# Side-chain substitutions in a minibinder against an acyl carrier protein

The starting design was a helical minibinder of 94 residues that laid its first and third helices against an acyl carrier protein from Actinomycetes.

Target sequence: MITEHSAGIIAALEDIYAEIKHVRRELNPSDHIVRDLDIDSLAAVELVVALERRFGLDLLGDGRAAGAQTVGDLVALLREAGA

Starting binder sequence: EKSERELLKEFRKLVKDVIRAFASGEDSEEAEELLEEFRELLKDPRIRRIANFAAAFIDKRIEEKREEEGEDEEVDIEELEALLDLLFEAIESQ

Structure prediction before any mutation:
Amino acid sequence: MITEHSAGIIAALEDIYAEIKHVRRELNPSDHIVRDLDIDSLAAVELVVALERRFGLDLLGDGRAAGAQTVGDLVALLREAGA
Amino acid sequence: EKSERELLKEFRKLVKDVIRAFASGEDSEEAEELLEEFRELLKDPRIRRIANFAAAFIDKRIEEKREEEGEDEEVDIEELEALLDLLFEAIESQ
């Protein structure tokens, strides 16, 4: 159950990543958002906005989203925010 | 009624145009005009949320790159700092 919840969040991240980067890949908790996923500041905005719409959350105003470094950081943030 | 998707496209295009104008190294009427358009766009609260996040994201990435230090990364940091300064100034001028 807890594992399925995180898997659901990662699946959503993979879908959104594919929309932004136009390639599909698996996202692992250890993947670095900038270095491994090649997400710049504008792509990061697109990612967070898409997550807000998908989960009905206020992430742009949460300060913690800007500091997330890895996919795992994003998953933890989303779980704590109520995804 | 503009969707957030349309707003993001406008924001992205304008930010890139501003960066390009300032990278040319000229105090041109084009650069000043683009900054004015950027300030007008920032009057929309949804755009301000986006710009604030972008500024915070850039600031965190600058801190990370300075800790890792390399000459190629130093060039990237200068571009990020320029973008951050432009975003910060535009946000404050509201």
């Amino acid at each position: 159950m807890i594992t399925e919840h995180s898997a659901g969040i990662i699946a959503a991240l993979e879908d959104i990543y594919a929309e932004i980067k136009h390639v599909r890949r698996e996202l692992n908790p250890s993947d670095h958002i900038v270095r491994d996923l090649d997400i710049d500041s504008l792509a990061a905005v697109e990612l967070v906005v898409a997550l807000e719409r998908r989960f009905g959350l206020d992430l742009l105003g949460d300060g913690r989203a800007a500091g997330a470094q890895t996919v795992g950081d994003l998953v933890a943030l989303l779980r704590e925010a109520g995804a | 009624e503009k969707s957030e998707r349309e707003l993001l496209k406008e924001f992205r295009k304008l930010v890139k145009d501003v960066i390009r104008a300032f990278a040319s190294g000229e105090d041109s009427e084009e650069a000043e005009e683009l900054l004015e358009e950027f300030r007008e766009l920032l009057k929309d609260p949804r755009i301000r949320r986006i710009a604030n996040f972008a500024a915070a994201f850039i600031d965190k990435r600058i801190e990370e790159k300075r800790e890792e230090e390399g000459e190629d990364e130093e060039v990237d940091i200068e571009e990020l700092e320029a973008l951050l300064d432009l975003l910060f100034e535009a946000i404050e001028s509201q």

From helix 1, the binder's Leu8, Phe11, Arg12 and Lys16 covered a largely helical stretch of the target that included Leu42, Val45, Glu46 and Val49. From helix 3, its Phe53 sat among the target's Ala44, Val45, Val48, Leu60, Ala65 and Ala66, with binder residues Ile50, Phe57 and Ile58 alongside. Salt bridges ringed this greasy patch, linking the binder's Glu4, Arg12, Arg49 and Glu68 to the target's Arg53, Glu46, Glu52 and Asp58, and Arg35, respectively.

All the structures here, and every gain, loss or neutral effect, were computed rather than measured. Each variant was built on the best design so far, the template, and compared with it.

## Arginine 12 to lysine

Relative to the starting design, the binder carrying arginine 12 to lysine showed a predicted gain in affinity. Lysine kept both the salt bridge to the target's Glu46 and the packing against Leu42 and Glu46, so the contacts did not explain the gain. This variant became the template.

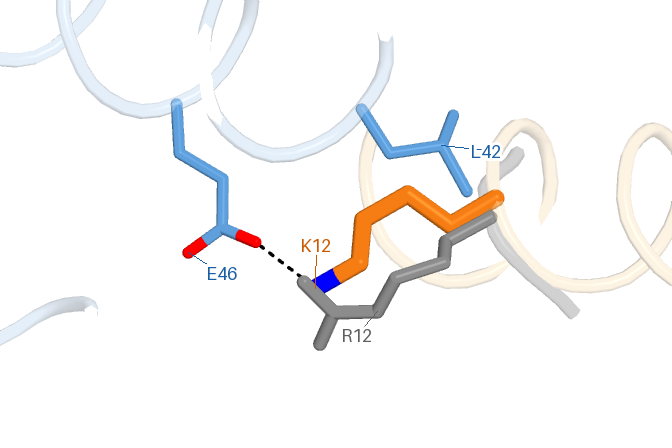
Arginine 12 to lysine beside the target's Leu42 and Glu46, with the old side chain in gray, the new one in orange and target residues in blue. In every panel, a dashed line is a polar contact in that particular model; the description keeps to bonds found in a majority of the models.

## Aspartate 85 to alanine

Changing aspartate 85 to alanine was expected to make little difference to binding. The position lay on helix 4, where neither side chain made lasting contact with the target. The template stood.

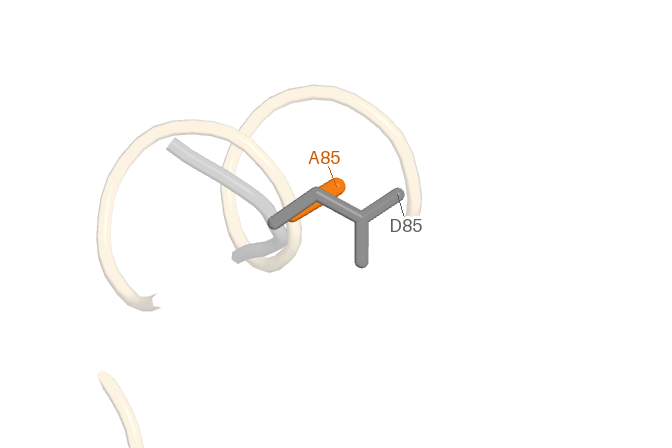
Aspartate 85 to alanine, with no target residue near enough to draw.

## Lysine 60 to asparagine

Modeling suggested that with lysine 60 changed to asparagine, the binder retained about the same affinity. On helix 3, lysine had only grazed the target's Ala66 and Gly67, whereas asparagine hydrogen-bonded to the Ala66 backbone and rested against Gly67. An exposed hydrogen bond often just replaces one to water, which may be why it added nothing. The template kept its lysine.

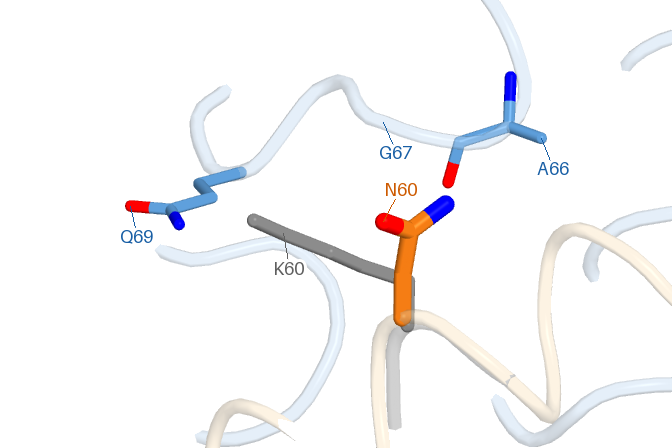
Lysine 60 to asparagine near the target's Ala66, Gly67 and Gln69.

## Lysine 16 to glutamine

The binder carrying lysine 16 to glutamine showed essentially no change in computed affinity. Both side chains leaned on the target's Leu42 from helix 1, suggesting that the aliphatic stem mattered more than the charge. The substitution was not kept.

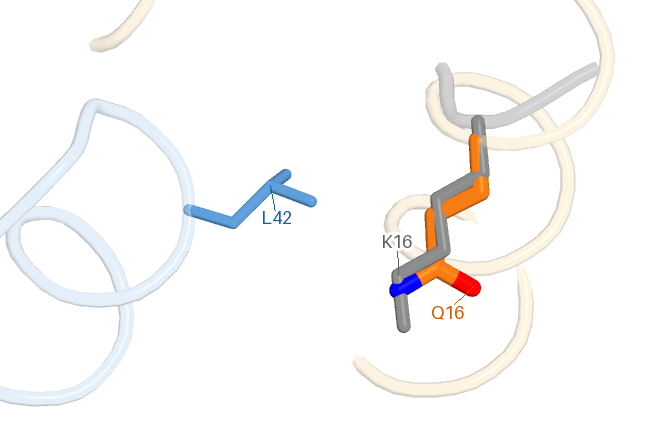
Lysine 16 to glutamine beside the target's Leu42.

## Arginine 49 to glutamine, phenylalanine 53 to valine, isoleucine 58 to methionine

Combining arginine 49 to glutamine, phenylalanine 53 to valine and isoleucine 58 to methionine was predicted to make binding much weaker. No reliable complex emerged, and the template stood. Glutamine lacked the charge that had paired with the target's Glu52 and Asp58, valine was far smaller than the ring in the hydrophobic patch, and methionine altered a side chain that had met the target's Ser41. Their shares of the loss could not be separated.

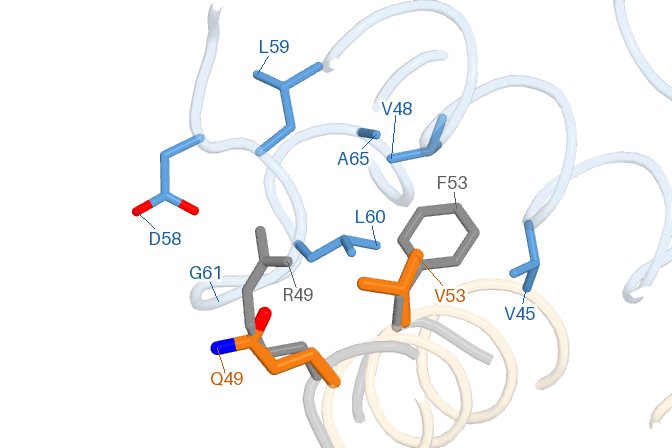
Phenylalanine 53 to valine and arginine 49 to glutamine, with the target's Val45, Val48, Asp58, Leu60 and Ala65 among the residues drawn.

## Arginine 49 to leucine

Modeling suggested that arginine 49 to leucine, on its own, cost the binder a great deal of affinity. The binder could not be placed with confidence. Arginine had bridged the target's Glu52 and Asp58 while lying against Leu60. Leucine offered hydrophobic surface but no charge, so those salt bridges were probably an important anchor. Arginine stayed.

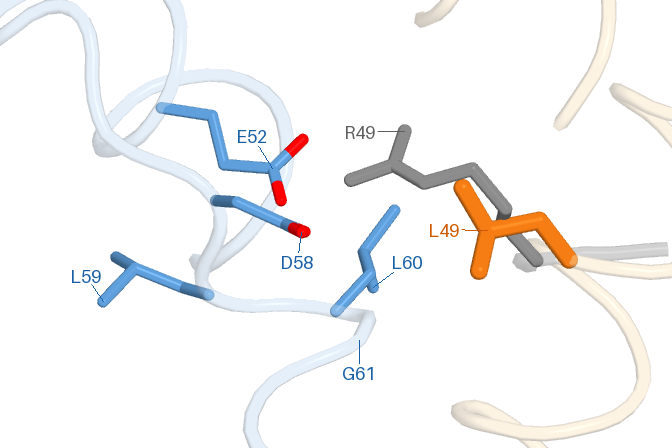
Arginine 49 to leucine, laid onto the earlier design's pose, near the target's Glu52, Asp58 and Leu60.

## Valine 15 to leucine

Compared with the template, the binder carrying valine 15 to leucine had about the same predicted affinity. Valine had sat against the target's Leu42 from helix 1, and leucine, although larger, only brushed it. The template kept valine.

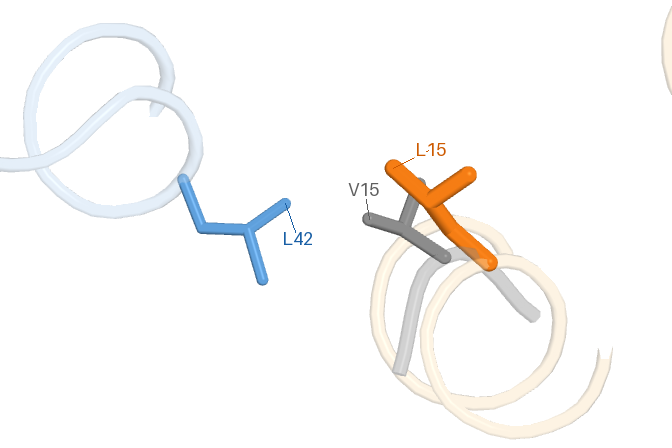
Valine 15 to leucine beside the target's Leu42.

## Arginine 49 to asparagine, isoleucine 50 to leucine, arginine 61 to isoleucine

Introducing arginine 49 to asparagine, isoleucine 50 to leucine and arginine 61 to isoleucine was expected to weaken binding. Asn49 lost both salt bridges and scarcely reached the target's Leu60. Leu50 met Leu60 instead of Val45, and Ile61 kept the contact with the target's Val34 and added Asp40.

Elsewhere, the binder's Phe57 and Glu64 picked up the target's Ile39 and Val34, but Lys12 left Leu42 and Glu64 lost its hydrogen bond to Gln69. The missing charge at position 49 was a plausible cause, though this variant did not isolate it. The template was unchanged.

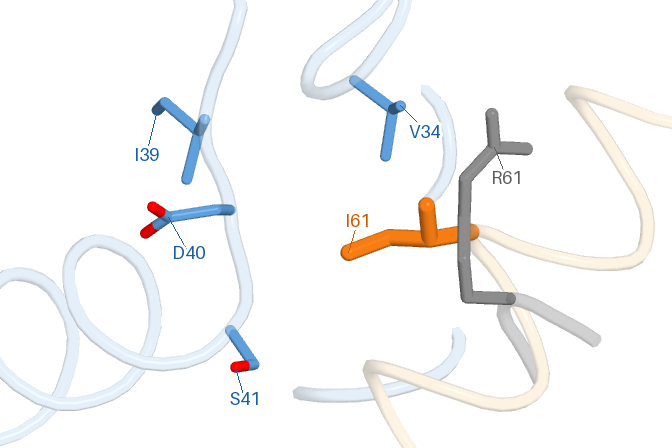
Arginine 61 to isoleucine near the target's Val34, Ile39, Asp40 and Ser41.

## Lysine 12 to proline, arginine 61 to alanine, glutamate 64 to methionine

With lysine 12 to proline, arginine 61 to alanine and glutamate 64 to methionine, the binder lost much of its modeled affinity. It had no dependable pose, and the variant was dropped. Proline could not pair with the target's Glu46 and may have distorted helix 1. Alanine removed most of the side chain that had covered the target's Val34, and methionine was a poor hydrogen-bond partner for Gln69. Any of these could have contributed.

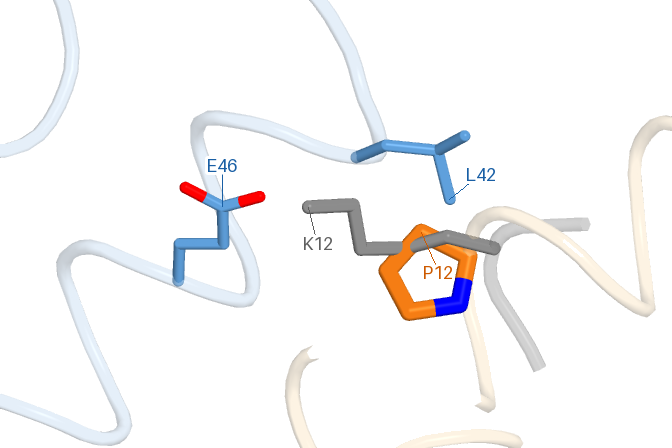
Lysine 12 to proline beside the target's Leu42 and Glu46.

## Leucine 8 to lysine, isoleucine 58 to tyrosine, lysine 60 to tyrosine

The binder carrying leucine 8 to lysine, isoleucine 58 to tyrosine and lysine 60 to tyrosine showed a large predicted loss of affinity. With no trustworthy complex to inspect, the cause remained open. Lysine put a charge where leucine had packed against the target's Val45 and Glu46, and the tyrosines added bulk near its Ser41 and its Ala66 and Gly67. None was carried forward.

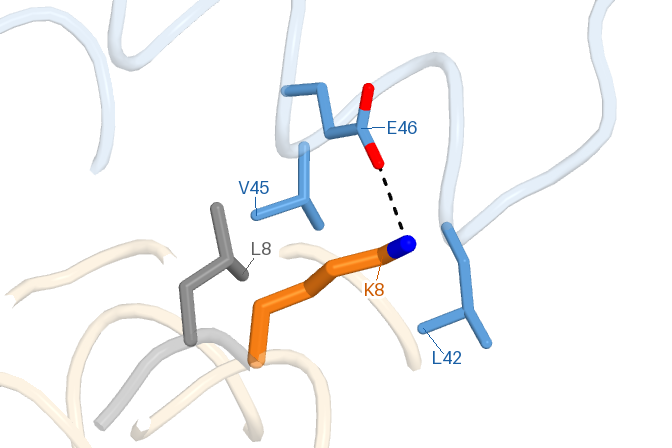
Leucine 8 to lysine near the target's Leu42, Val45 and Glu46.

## Glutamate 4 to lysine, leucine 8 to phenylalanine, phenylalanine 53 to leucine

Together, glutamate 4 to lysine, leucine 8 to phenylalanine and phenylalanine 53 to leucine were expected to make binding far weaker. The modeled binder found no convincing position. Lys4 should have relieved a repulsion with the target's Glu52, but any benefit was apparently outweighed, perhaps by crowding at binder position 8 or by the loss of the ring at 53. The template stood.

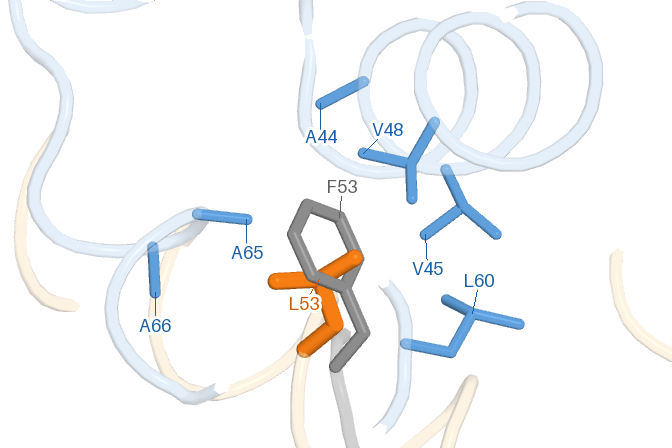
Phenylalanine 53 to leucine among the target's Ala44, Val45, Val48, Leu60, Ala65 and Ala66.

## Phenylalanine 57 to tyrosine

Modeling suggested that affinity was retained when phenylalanine 57 became tyrosine. The ring still lay on the target's Ser41 and Ala44 but exchanged Asp40 for Ala66. Around it, the binder's Glu4 and Ile50 gained the target's Val49 and Lys60 settled onto Ala66, while Leu8 and Ile50 lost Val45 and Phe53 lost Ala44. These shifts seemed to cancel, and phenylalanine stayed.

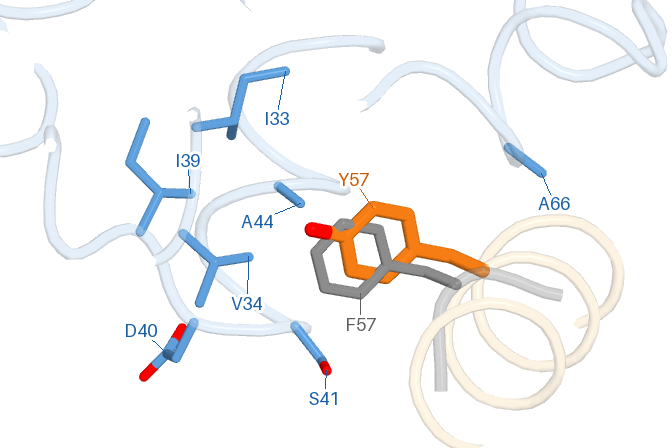
Phenylalanine 57 to tyrosine, with the target's Asp40, Ser41, Ala44 and Ala66 among the residues drawn.

## Lysine 65 to leucine

The binder carrying lysine 65 to leucine showed no real change in predicted affinity. Although it lay on helix 3, the position made no persistent target contact with either side chain. The template was kept.

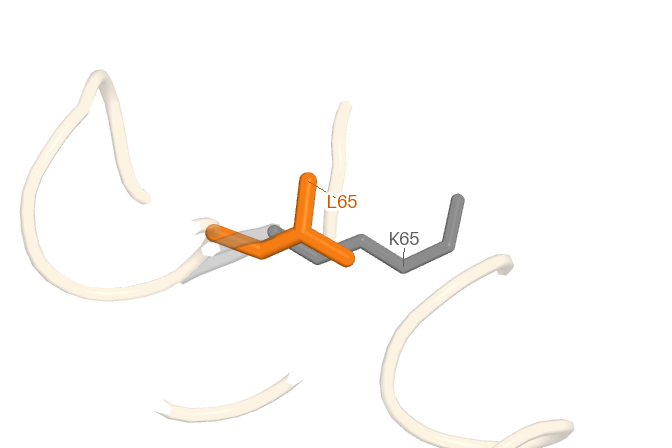
Lysine 65 to leucine, with no target residue close enough to show.

## Phenylalanine 11 to isoleucine, phenylalanine 53 to leucine, phenylalanine 57 to arginine

Changing phenylalanine 11 to isoleucine, phenylalanine 53 to leucine and phenylalanine 57 to arginine was predicted to weaken binding severely. No credible pose remained, and the variant was set aside. Three rings had gone at once, from the target's Leu42, from the patch around Val48, and from Ser41 and Ala44. Lost packing was a likely explanation, but no one ring could be singled out.

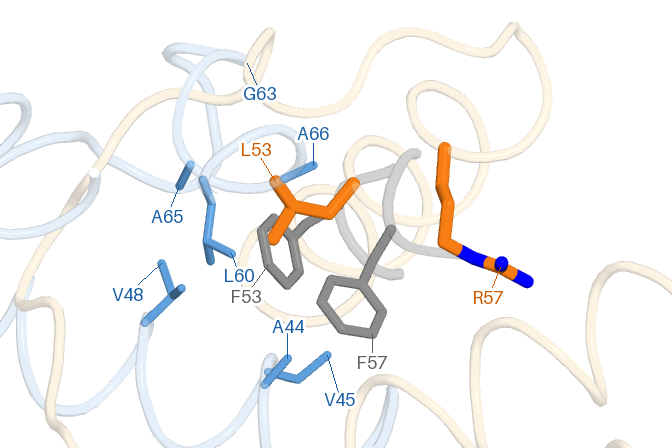
Phenylalanine 53 to leucine and phenylalanine 57 to arginine, laid onto the earlier design's pose, near the target's Ala44, Val45, Val48, Leu60 and Ala66.

## Lysine 12 to arginine, arginine 61 to tyrosine, glutamate 68 to tryptophan

Modeling suggested that with lysine 12 to arginine, arginine 61 to tyrosine and glutamate 68 to tryptophan, the binder lost affinity heavily. Its placement became uncertain. Arg12 had been compatible with the starting complex, so suspicion fell more on the two aromatics: tyrosine brought a rigid ring beside the target's Val34, and tryptophan removed the salt bridge to Arg35. The template stood.

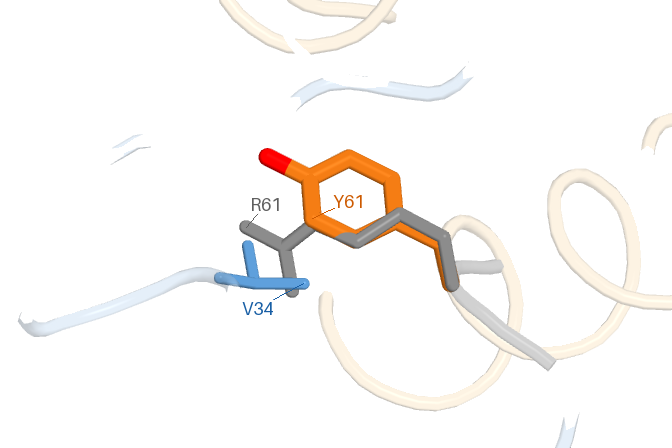
Arginine 61 to tyrosine, laid onto the earlier design's pose, beside the target's Val34.

## Leucine 8 to isoleucine

Relative to the template, the binder carrying leucine 8 to isoleucine had much the same computed affinity. Its contact moved from the target's Val45 and Glu46 to Val49, apparently an even trade along the same helix. Leucine stayed.

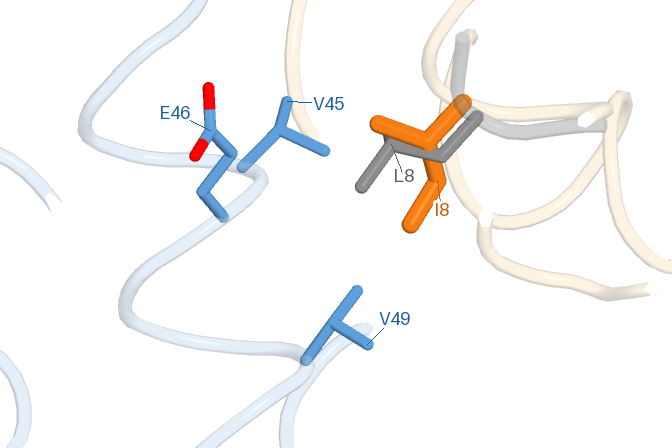
Leucine 8 to isoleucine near the target's Val45, Glu46 and Val49.

## Arginine 5 to leucine, alanine 54 to glutamine, lysine 60 to asparagine

Adding arginine 5 to leucine, alanine 54 to glutamine and lysine 60 to asparagine was expected to make binding tighter. On helix 1, Arg5 had made no stable contact, whereas leucine lay against the target's Arg53. On helix 3, Ala54 had hardly reached the target's Val45, whereas glutamine packed against Val45 and Ser41 and hydrogen-bonded to the serine. Asn60 rested on the target's Ala66 and Gly67.

The binder's Leu8, Lys12 and Phe57 meanwhile lost contact with Val45, Leu42 and Asp40, respectively. Since Asn60 alone had been neutral, the gain more probably involved Leu5, Gln54 or both. All three entered the new template.

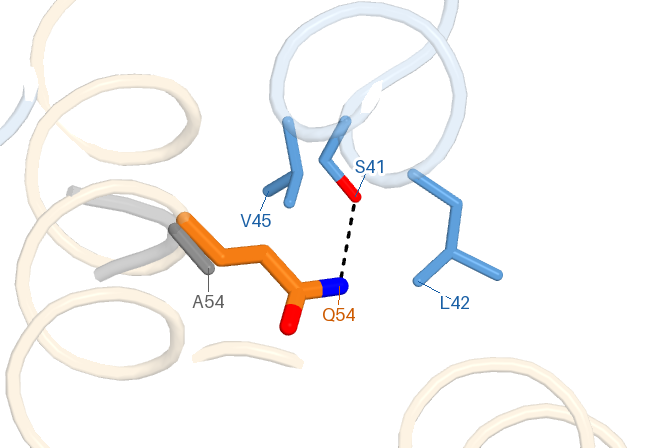
Alanine 54 to glutamine beside the target's Ser41, Leu42 and Val45.

## Isoleucine 50 to phenylalanine

Modeling suggested that the binder gained affinity when isoleucine 50 became phenylalanine. Isoleucine had touched only the target's Val45, but the ring spanned Val45, Val49 and Leu60, probably covering the hydrophobic patch more completely. The binder's Gln54 also gained the target's Leu42, while Glu64 lost a hydrogen bond to His32. This variant became the template.

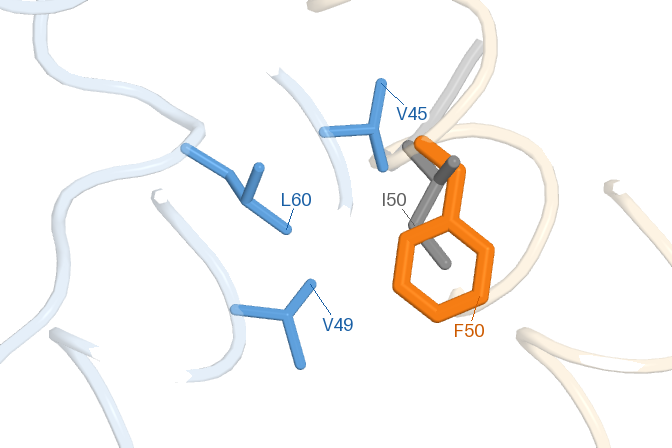
Isoleucine 50 to phenylalanine against the target's Val45, Val49 and Leu60.

## The resulting design and what the target favored

The best design carried arginine 5 to leucine, arginine 12 to lysine, isoleucine 50 to phenylalanine, alanine 54 to glutamine and lysine 60 to asparagine. It was predicted to bind far better than the starting design, through a confidently modeled interface.

Final binder sequence: EKSELELLKEFKKLVKDVIRAFASGEDSEEAEELLEEFRELLKDPRIRRFANFQAAFIDNRIEEKREEEGEDEEVDIEELEALLDLLFEAIESQ

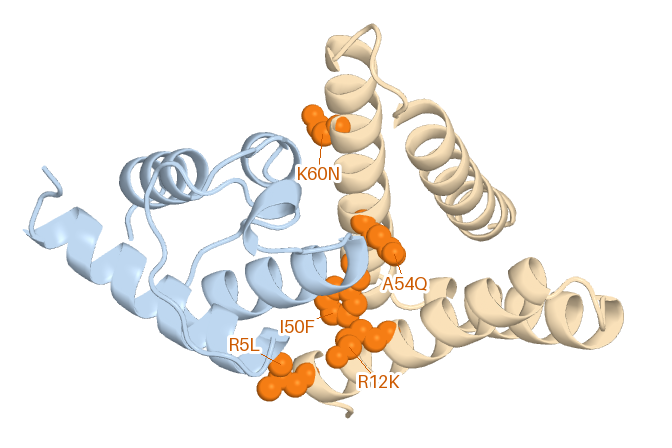
The final complex, with the target in pale blue, the binder in pale orange and the side chains that differ from the start as orange spheres.

The predictions favored broad hydrophobic cover of the target's Val45, Val48, Val49 and Leu60, supplied by the binder's Phe50 and Phe53. Beside these, position 57 accepted phenylalanine or tyrosine and position 8 leucine or isoleucine, while Phe11, Val15 and Lys16 covered the target's Leu42. At the rim, they favored positive charge facing the target's acids: Arg49 against Glu52 and Asp58, and Lys12 against Glu46. Gln54 at the target's Ser41 and Leu5 at its Arg53 looked useful, although they were only tested together.

The clearest thing to avoid was losing Arg49, since every variant without it was predicted to bind more weakly. Shrinking Phe53, replacing Arg61 or putting proline in helix 1 also accompanied predicted losses, but only in combination with other substitutions. Changes at binder positions 65 and 85, which did not engage the target, offered no predicted benefit.